The target was a bacterial DUF3301 domain-containing protein.

Target sequence: MWTEIFVIMLFTVLFLYWQSAQKVKEIALVATQRHCHNMDLQMLDGYVAHTGISLKKDMAGQWHIARVYNFEFSATGAERYNARIVMLGRRVESIQLEPHRF

Starting minibinder sequence: SDEEDRRAYEELLAELAARLKELAMEVHRRKEEEGSSEEVKRELLERGEEKEREMEEMIDRSDLPEGYRRNLRLDLRFNMYVIRDRIED

The two are predicted to dock like this:
């Protein structure tokens, strides 16, 4: 009985963590699409890929889960740029371009 | 020379990232202390434009190949949109 309750609680916690991660991914996708649109850039493949997770303090000194997602875009349609969007909790912290090899 | 260029790129990128962080901290501090009135937002937007021009000039003055400079300009533009979003929020 107690073992079954513990297992259910563990899966519930894991599900809530997974659900939170999916929400952050959705926010990151919308943000990258909006920024690419505002910059007249074409976002490729229409998705972001989770590439990293850590803990980081915000500007108020509070700890948050920081999640890093990769996305690709093109300025002319003939090349690919790789970029990372860093999410701090549910907010966009920064966007970092990977060096383009020429 | 390619390794030297990459190292110079990483150094300039780190300097720009530090300046962007300082600007973001200034935006946060000003909104905490003075609120989010339309005048405060306008002043912060003007401050951001000034800082953006300074960073664009740093990129233009660099001896990096044009490909690296283009990458830095795009990185700057993305992060300035993030900062402007914070100002308007």
């Amino acid at each position: 009985m107690w073992t079954e309750i513990f297992v259910i609680m563990l899966f519930t916690v894991l599900f809530l963590y997974w659900q939170s991660a999916q929400k952050v991914k959705e926010i990151a996708l919308v943000a990258t699409q909006r920024h690419c649109h505002n910059m007249d850039l074409q976002m490729l493949d229409g998705y972001v890929a989770h590439t990293g997770i850590s803990l980081k303090k915000d500007m108020a000194g509070q700890w948050h889960i920081a999640r890093v997602y990769n996305f690709e875009f093109s300025a002319t349609g003939a090349e690919r740029y790789n970029a990372r969007i860093v999410m701090l909790g549910r907010r966009v912290e920064s966007i970092q371009l990977e060096p383009h090899r020429f | 020379s390619d390794e030297e260029d990459r190292r110079a790129y990483e150094e300039l990128l780190a300097e720009l990232a530090a300046r962007l962080k300082e600007l973001a901290m200034e935006v946060h501090r000003r909104k905490e202390e003075e609120g989010s009135s339309e005048e405060v937002k306008r002043e912060l937007l003007e401050r951001g434009e000034e800082k953006e021009r300074e960073m664009e000039e740093m990129i233009d003055r660099s001896d990096l190949p044009e490909g690296y400079r283009r990458n830095l300009r795009l990185d700057l533009r993305f992060n300035m949109y993030v900062i402007r979003d914070r100002i308007e929020d």

All structures and binding effects described here were inferred by computation, and none was measured.

The first variant, Phe78Ile in the binder's third helix, was predicted to weaken binding. Phe78 had sat in a largely hydrophobic pocket formed by the target's His35, Cys36, Met39, Leu41, Phe71, Phe73, Ile95 and Leu97. With isoleucine, the binder could not be placed reliably. A shorter, β-branched side chain probably could not fill the space taken by the flat ring. The starting design remained the incumbent, the best so far.

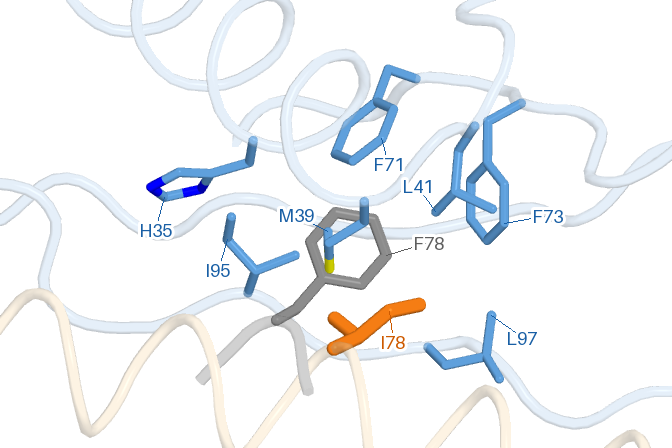
Phe78Ile, with the old side chain in gray, the new one in orange and target residues, including His35, Phe71 and Phe73, in blue. These views use one predicted model apiece and draw its polar contacts as dashes; the discussion ignores those that don't recur across predictions.

Asp85Val, further along the same helix, also had a negative predicted effect. The binder's aspartate had formed a salt bridge with target Arg34, and the variant had no dependable bound arrangement. Valine offers neither charge nor a hydrogen-bonding side chain, so the loss of that pairing was the likely cause.

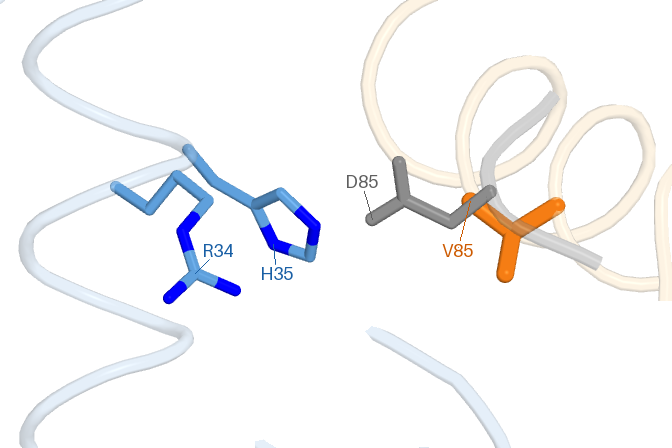
Asp85Val beside the target's Arg34 and His35.

Asp75Phe, in the third helix, was predicted to weaken binding greatly. Asp75 had rested against target Leu97 and hydrogen-bonded to its backbone, whereas the variant's position on the target was uncertain. A phenyl ring cannot make that bond, and it may also have crowded the target strand or covered a backbone group that needed a polar partner.

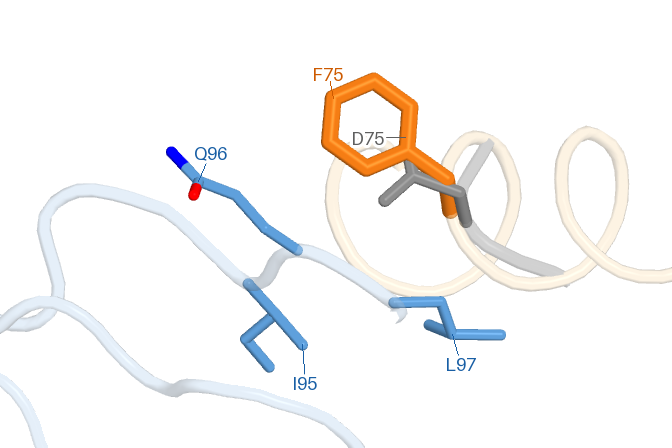
Asp75Phe laid onto the earlier design's pose, with target Ile95, Gln96 and Leu97.

In the binder's first helix, Tyr9His left predicted binding about the same. Tyrosine had leaned on target Pro99, while the smaller histidine made no lasting contact with the target. Losing this contact at so little cost suggested that it was peripheral. The mutation was not carried forward.

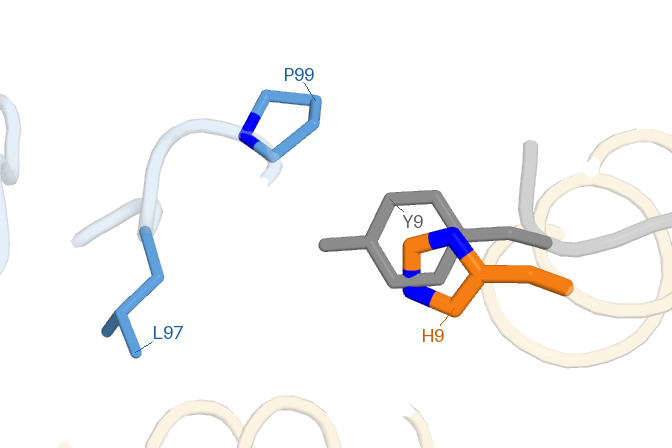
Tyr9His with Leu97 and Pro99 of the target.

The predicted effect of Phe78Leu was negative. The ring's contacts in the pocket around target Phe71 and Phe73 gave way to an ill-defined complex. Leucine is hydrophobic and suits a helix well, so β-branching alone could not account for both this result and the isoleucine one. The pocket more likely favored the size and flat shape of phenylalanine.

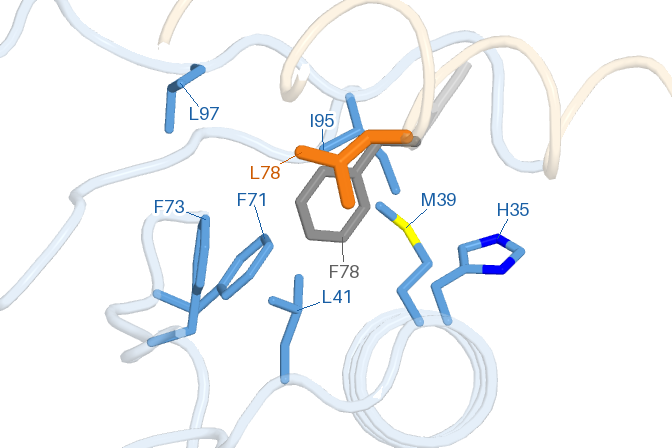
Phe78Leu among target residues including Met39, Leu41, Phe71 and Phe73.

Asp85Gln was predicted to weaken binding. Glutamine can form hydrogen bonds, but it is longer than aspartate and lacks the charge that had paired with target Arg34. No convincing binding mode emerged, which suggested that polarity alone was a poor substitute for the salt bridge.

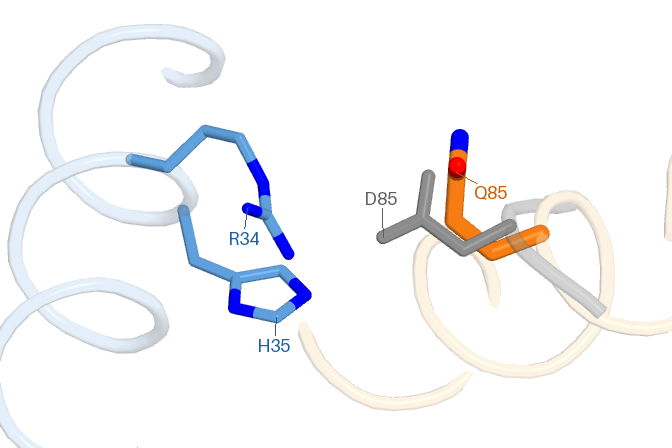
Asp85Gln shown with target Arg34 and His35.

For Asn79Phe, in the third helix, the predicted effect was negative. The binder's asparagine had hydrogen-bonded to the backbone of target Ile95, and with phenylalanine the binder found no clear placement. As at position 75, a ring had replaced a small polar group facing the backbone of a target strand, probably removing a bond that helped align the helix.

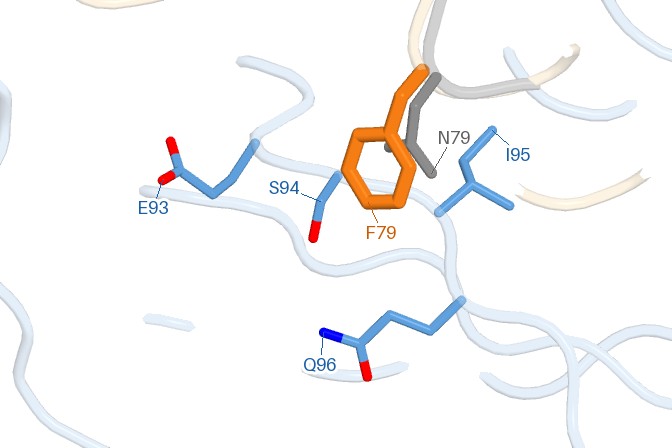
Asn79Phe superimposed on the earlier design's pose, alongside target Glu93, Ser94, Ile95 and Gln96.

Val82Tyr, about a turn further along that helix, was predicted to weaken binding. Valine had fitted against the target's Val92 and Ile95, a compact meeting of aliphatic side chains. The variant gave no trustworthy complex, perhaps because the much larger tyrosine held the helix away from the target.

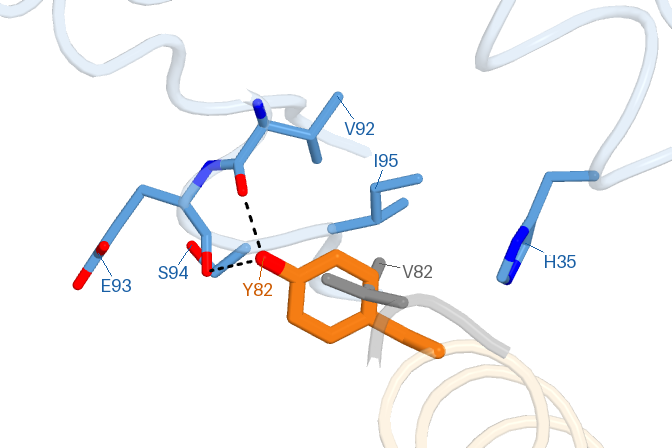
Val82Tyr near target residues including His35, Val92 and Ile95.

Phe78Trp had a negative predicted effect. Phenylalanine had nestled between the target helix bearing His35 and Met39 and the strands bearing Phe71 and Ile95, but the tryptophan variant could not be positioned with confidence. Aromatic character was apparently not enough, and the fused rings were probably too bulky for the pocket.

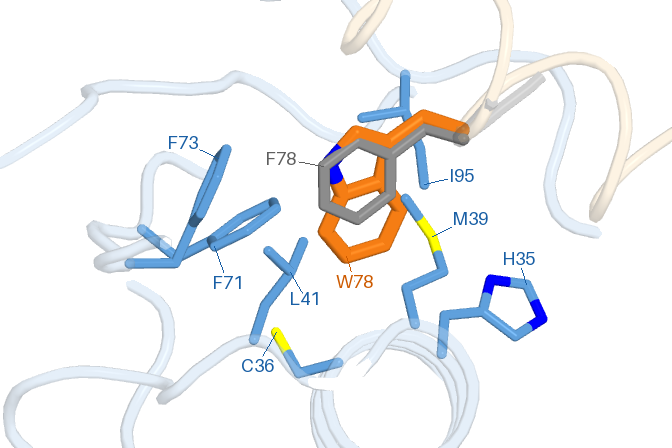
Phe78Trp amid target residues including His35, Cys36, Met39 and Phe71.

His28Phe, in the first helix, was predicted to strengthen binding. Histidine had touched Met59 in a target loop, and phenylalanine kept that contact while also reaching the neighboring Ala60. A larger, less polar ring plausibly made a better cover for these nonpolar side chains. This variant became the incumbent, and Phe28 was carried forward.

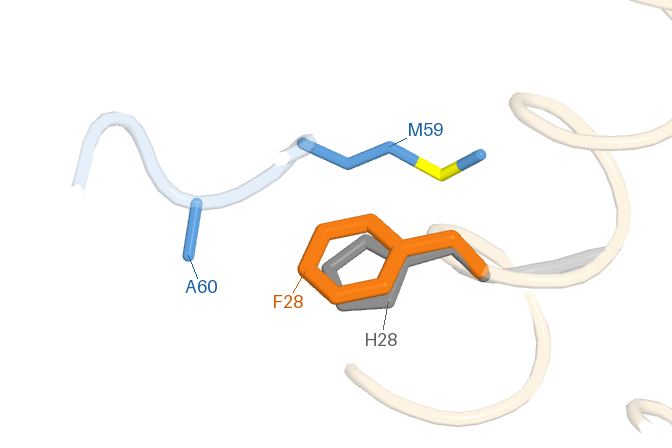
His28Phe with the target's Met59 and Ala60.

Phe78Arg had a strongly negative predicted effect relative to the new incumbent. The phenyl ring had been surrounded by target residues such as Leu41, Phe73 and Leu97, and no reliable complex was found without it. Burying arginine there would strip water from a charged group with no acidic partner to compensate, which may explain the size of the loss.

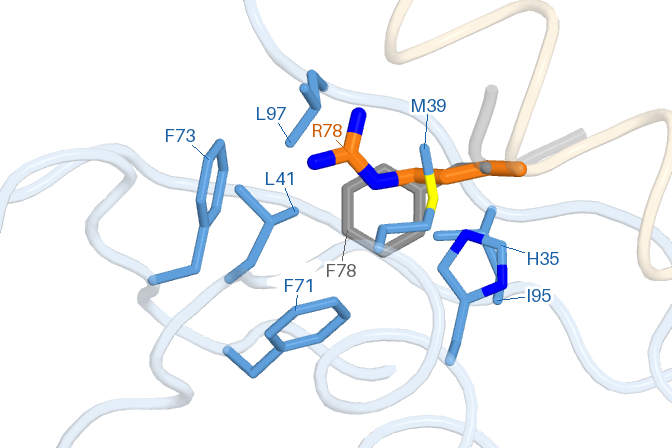
Phe78Arg among target residues including Leu41, Phe71, Phe73 and Leu97.

Asn71Tyr, in the third helix, was predicted to weaken binding sharply. In the starting design, Asn71 had contacted target Leu97 and hydrogen-bonded to the backbone of Glu98. In the incumbent it only grazed the target's Tyr81, Leu97, Glu98, His100 and Phe102, yet tyrosine left the binding mode unresolved. Such light contacts did not explain so large a loss, although a lack of room for the ring was one possibility.

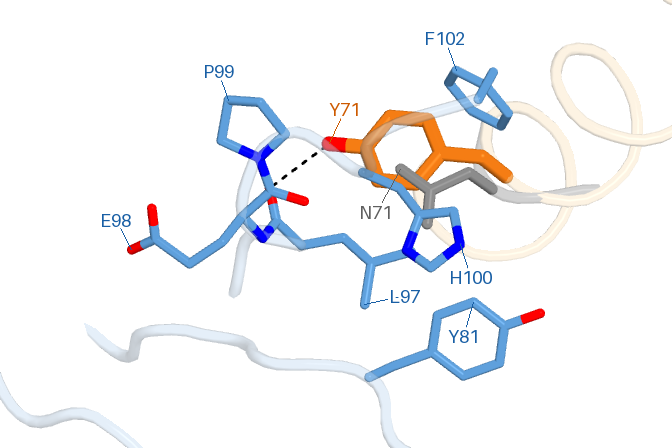
Asn71Tyr with target residues including Tyr81, Leu97, His100 and Phe102.

With Asp85Asn, the predicted effect was strongly negative. Asparagine nearly matches aspartate in shape but cannot form its salt bridge with target Arg34, and the variant had no well-defined placement. Together with the valine and glutamine results, this pointed to negative charge as the important property. The contacts did not show why asparagine fared worst.

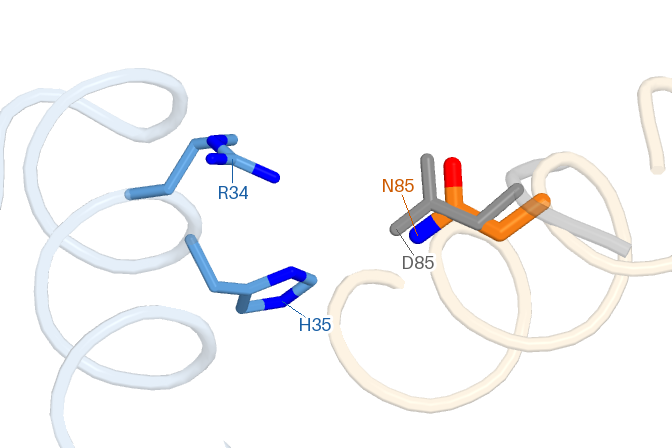
Asp85Asn next to Arg34 and His35 of the target.

Ala17Arg, in the first helix, had a positive predicted effect. Alanine had made no consistent contact with the target, whereas arginine lay against target Gln96 and hydrogen-bonded to the backbone of Leu97. Its length and polar tip apparently let it engage a strand that a methyl group could not reach. The variant, carrying both Arg17 and Phe28, became the incumbent.

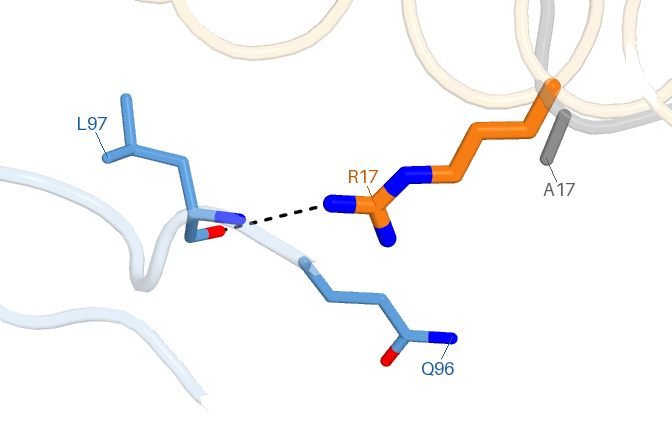
Ala17Arg beside target Gln96 and Leu97.

Asp75Glu was predicted to strengthen binding greatly. Glutamate preserved the aspartate's hydrogen bond to the backbone of target Leu97 and added packing against Gln96. Elsewhere, binder Asn79 gained packing against target Ile95. The binder also gave up the hydrogen bond from Arg17 to the target's Leu97 backbone, the contact of Asn71 with target Phe102, and a salt bridge from Arg86 to target Glu93.

The extra methylene may have let the helix settle more favorably along the strand while keeping the hydrogen-bonding ability that phenylalanine lacked. With several contacts shifting together, the gain could not be assigned to any one of them. Glu75 joined Arg17 and Phe28 in the new incumbent.

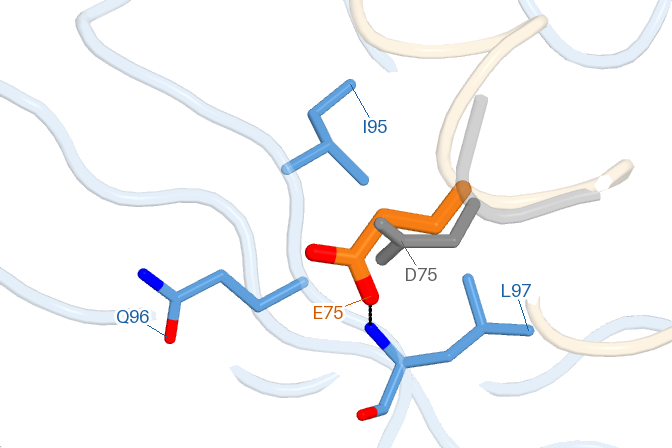
Asp75Glu alongside the target's Ile95, Gln96 and Leu97.

Phe78Tyr was predicted to weaken binding. Tyrosine occupied the pocket and touched the same target residues as phenylalanine, so the contacts alone did not explain the loss. The added hydroxyl may have been costly to bury in mostly nonpolar surroundings, or it may have strained a close fit. The incumbent kept Phe78.

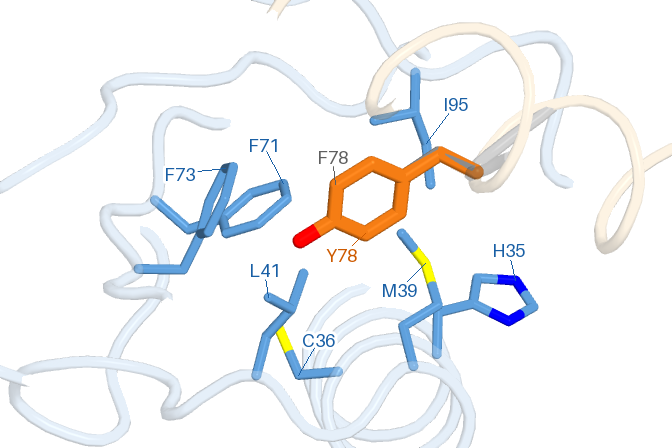
Phe78Tyr among target residues including Cys36, Leu41, Phe71 and Phe73.

Asp2Pro, at the start of the binder's first helix, had an essentially neutral predicted effect. Neither residue made a persistent contact with the target, and proline is often tolerated in the first turn of a helix, where backbone amides have no helical hydrogen bond to make. The mutation was not retained.

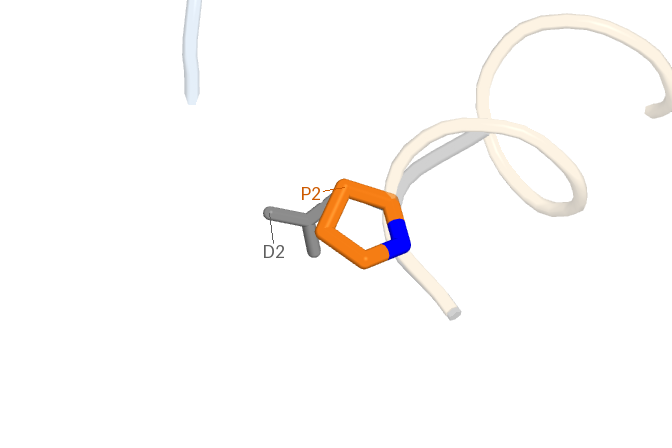
Asp2Pro, with no target residue close enough to be drawn.

The predicted effect of Phe78Lys was strongly negative. Phenylalanine had filled the pocket lined by target Met39, Phe71, Ile95 and their neighbors, while lysine yielded no credible bound structure. As with arginine, the probable cause was a flexible, charged side chain presented to a site suited to a rigid, nonpolar ring.

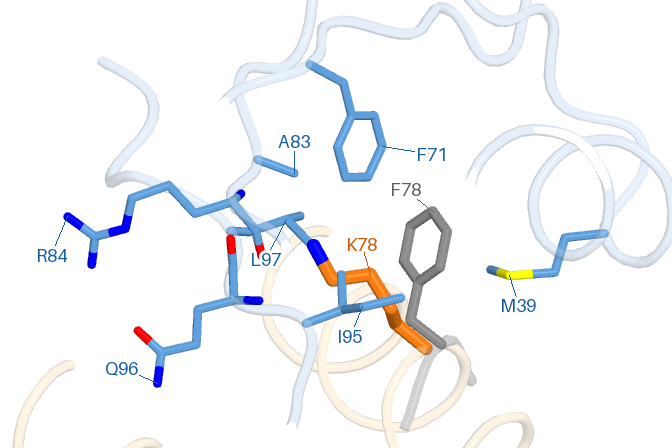
Phe78Lys overlaid on the earlier design's pose, with target residues including Met39, Phe71, Ile95 and Leu97.

Arg77Met, in the third helix, made no appreciable difference to predicted binding. Both side chains rested against target Met39. That contact probably relied on the aliphatic part of arginine, which methionine could mimic, and little on its charge. The incumbent stayed as it was.

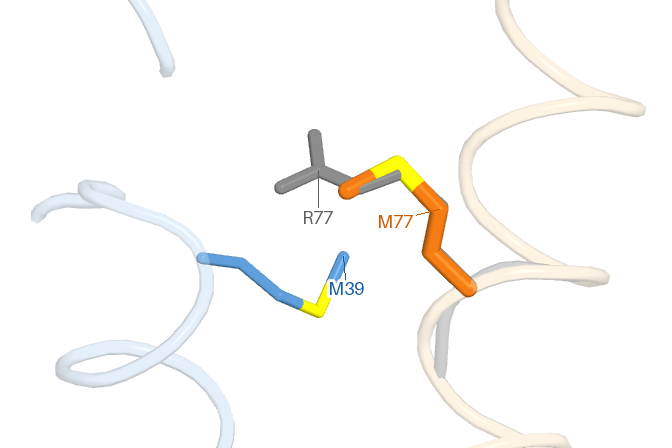
Arg77Met beside the target's Met39.

The best design overall carried Ala17Arg, His28Phe and Asp75Glu. It was predicted to bind far more strongly than the starting design, and its interface was modelled with confidence.

Final sequence: SDEEDRRAYEELLAELRARLKELAMEVFRRKEEEGSSEEVKRELLERGEEKEREMEEMIDRSDLPEGYRRNLRLELRFNMYVIRDRIED

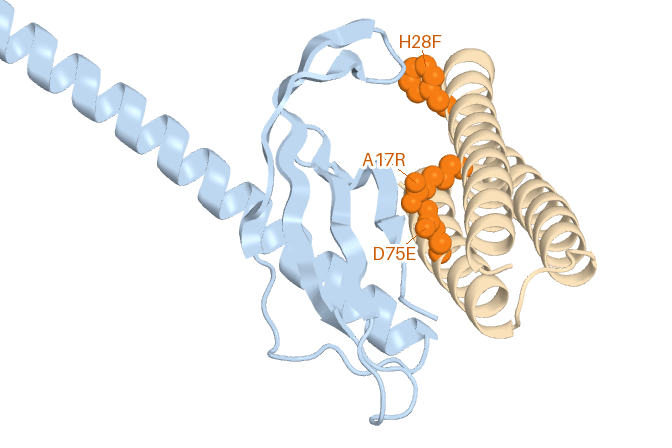
The whole final complex, with the target in pale blue, the binder in pale orange and the side chains that differ from the start as orange spheres.

The predictions favored an interface built on the binder's third helix, with phenylalanine at position 78 in the hydrophobic pocket around target Phe71 and Phe73. Aliphatic side chains and larger aromatics were predicted to weaken binding there, and positively charged ones to weaken it greatly. Nearby, they favored a compact hydrophobic residue, valine, at binder position 82 against target Val92 and Ile95, and a negatively charged aspartate at position 85 opposite target Arg34.

Along the target strand from Ile95 to Leu97, the preference was for polar side chains able to hydrogen-bond to the backbone: asparagine at binder position 79 and, at 75, glutamate well ahead of aspartate. From the first helix, the predictions favored the long reach of Arg17 toward target Gln96 and the nonpolar ring of Phe28 against target Met59 and Ala60. Binder positions 2, 9 and 77 were indifferent to the substitutions tried.

Other binder residues formed part of the final modelled interface but were never varied, so their preferences remained unknown. Leu74 lay against target Leu41, Phe73, Tyr81 and Leu97, the binder's own Tyr81 against target His35, Asn38 and Met39, and Met25 against target Met59. Binder Arg86 hydrogen-bonded to the backbone of target Val92, and Asp89 paired with target Arg91. Among the changes tried, the predictions argued against replacing Phe78, removing the charge at position 85, or putting bulky aromatic rings at binder positions 71, 75, 79 and 82.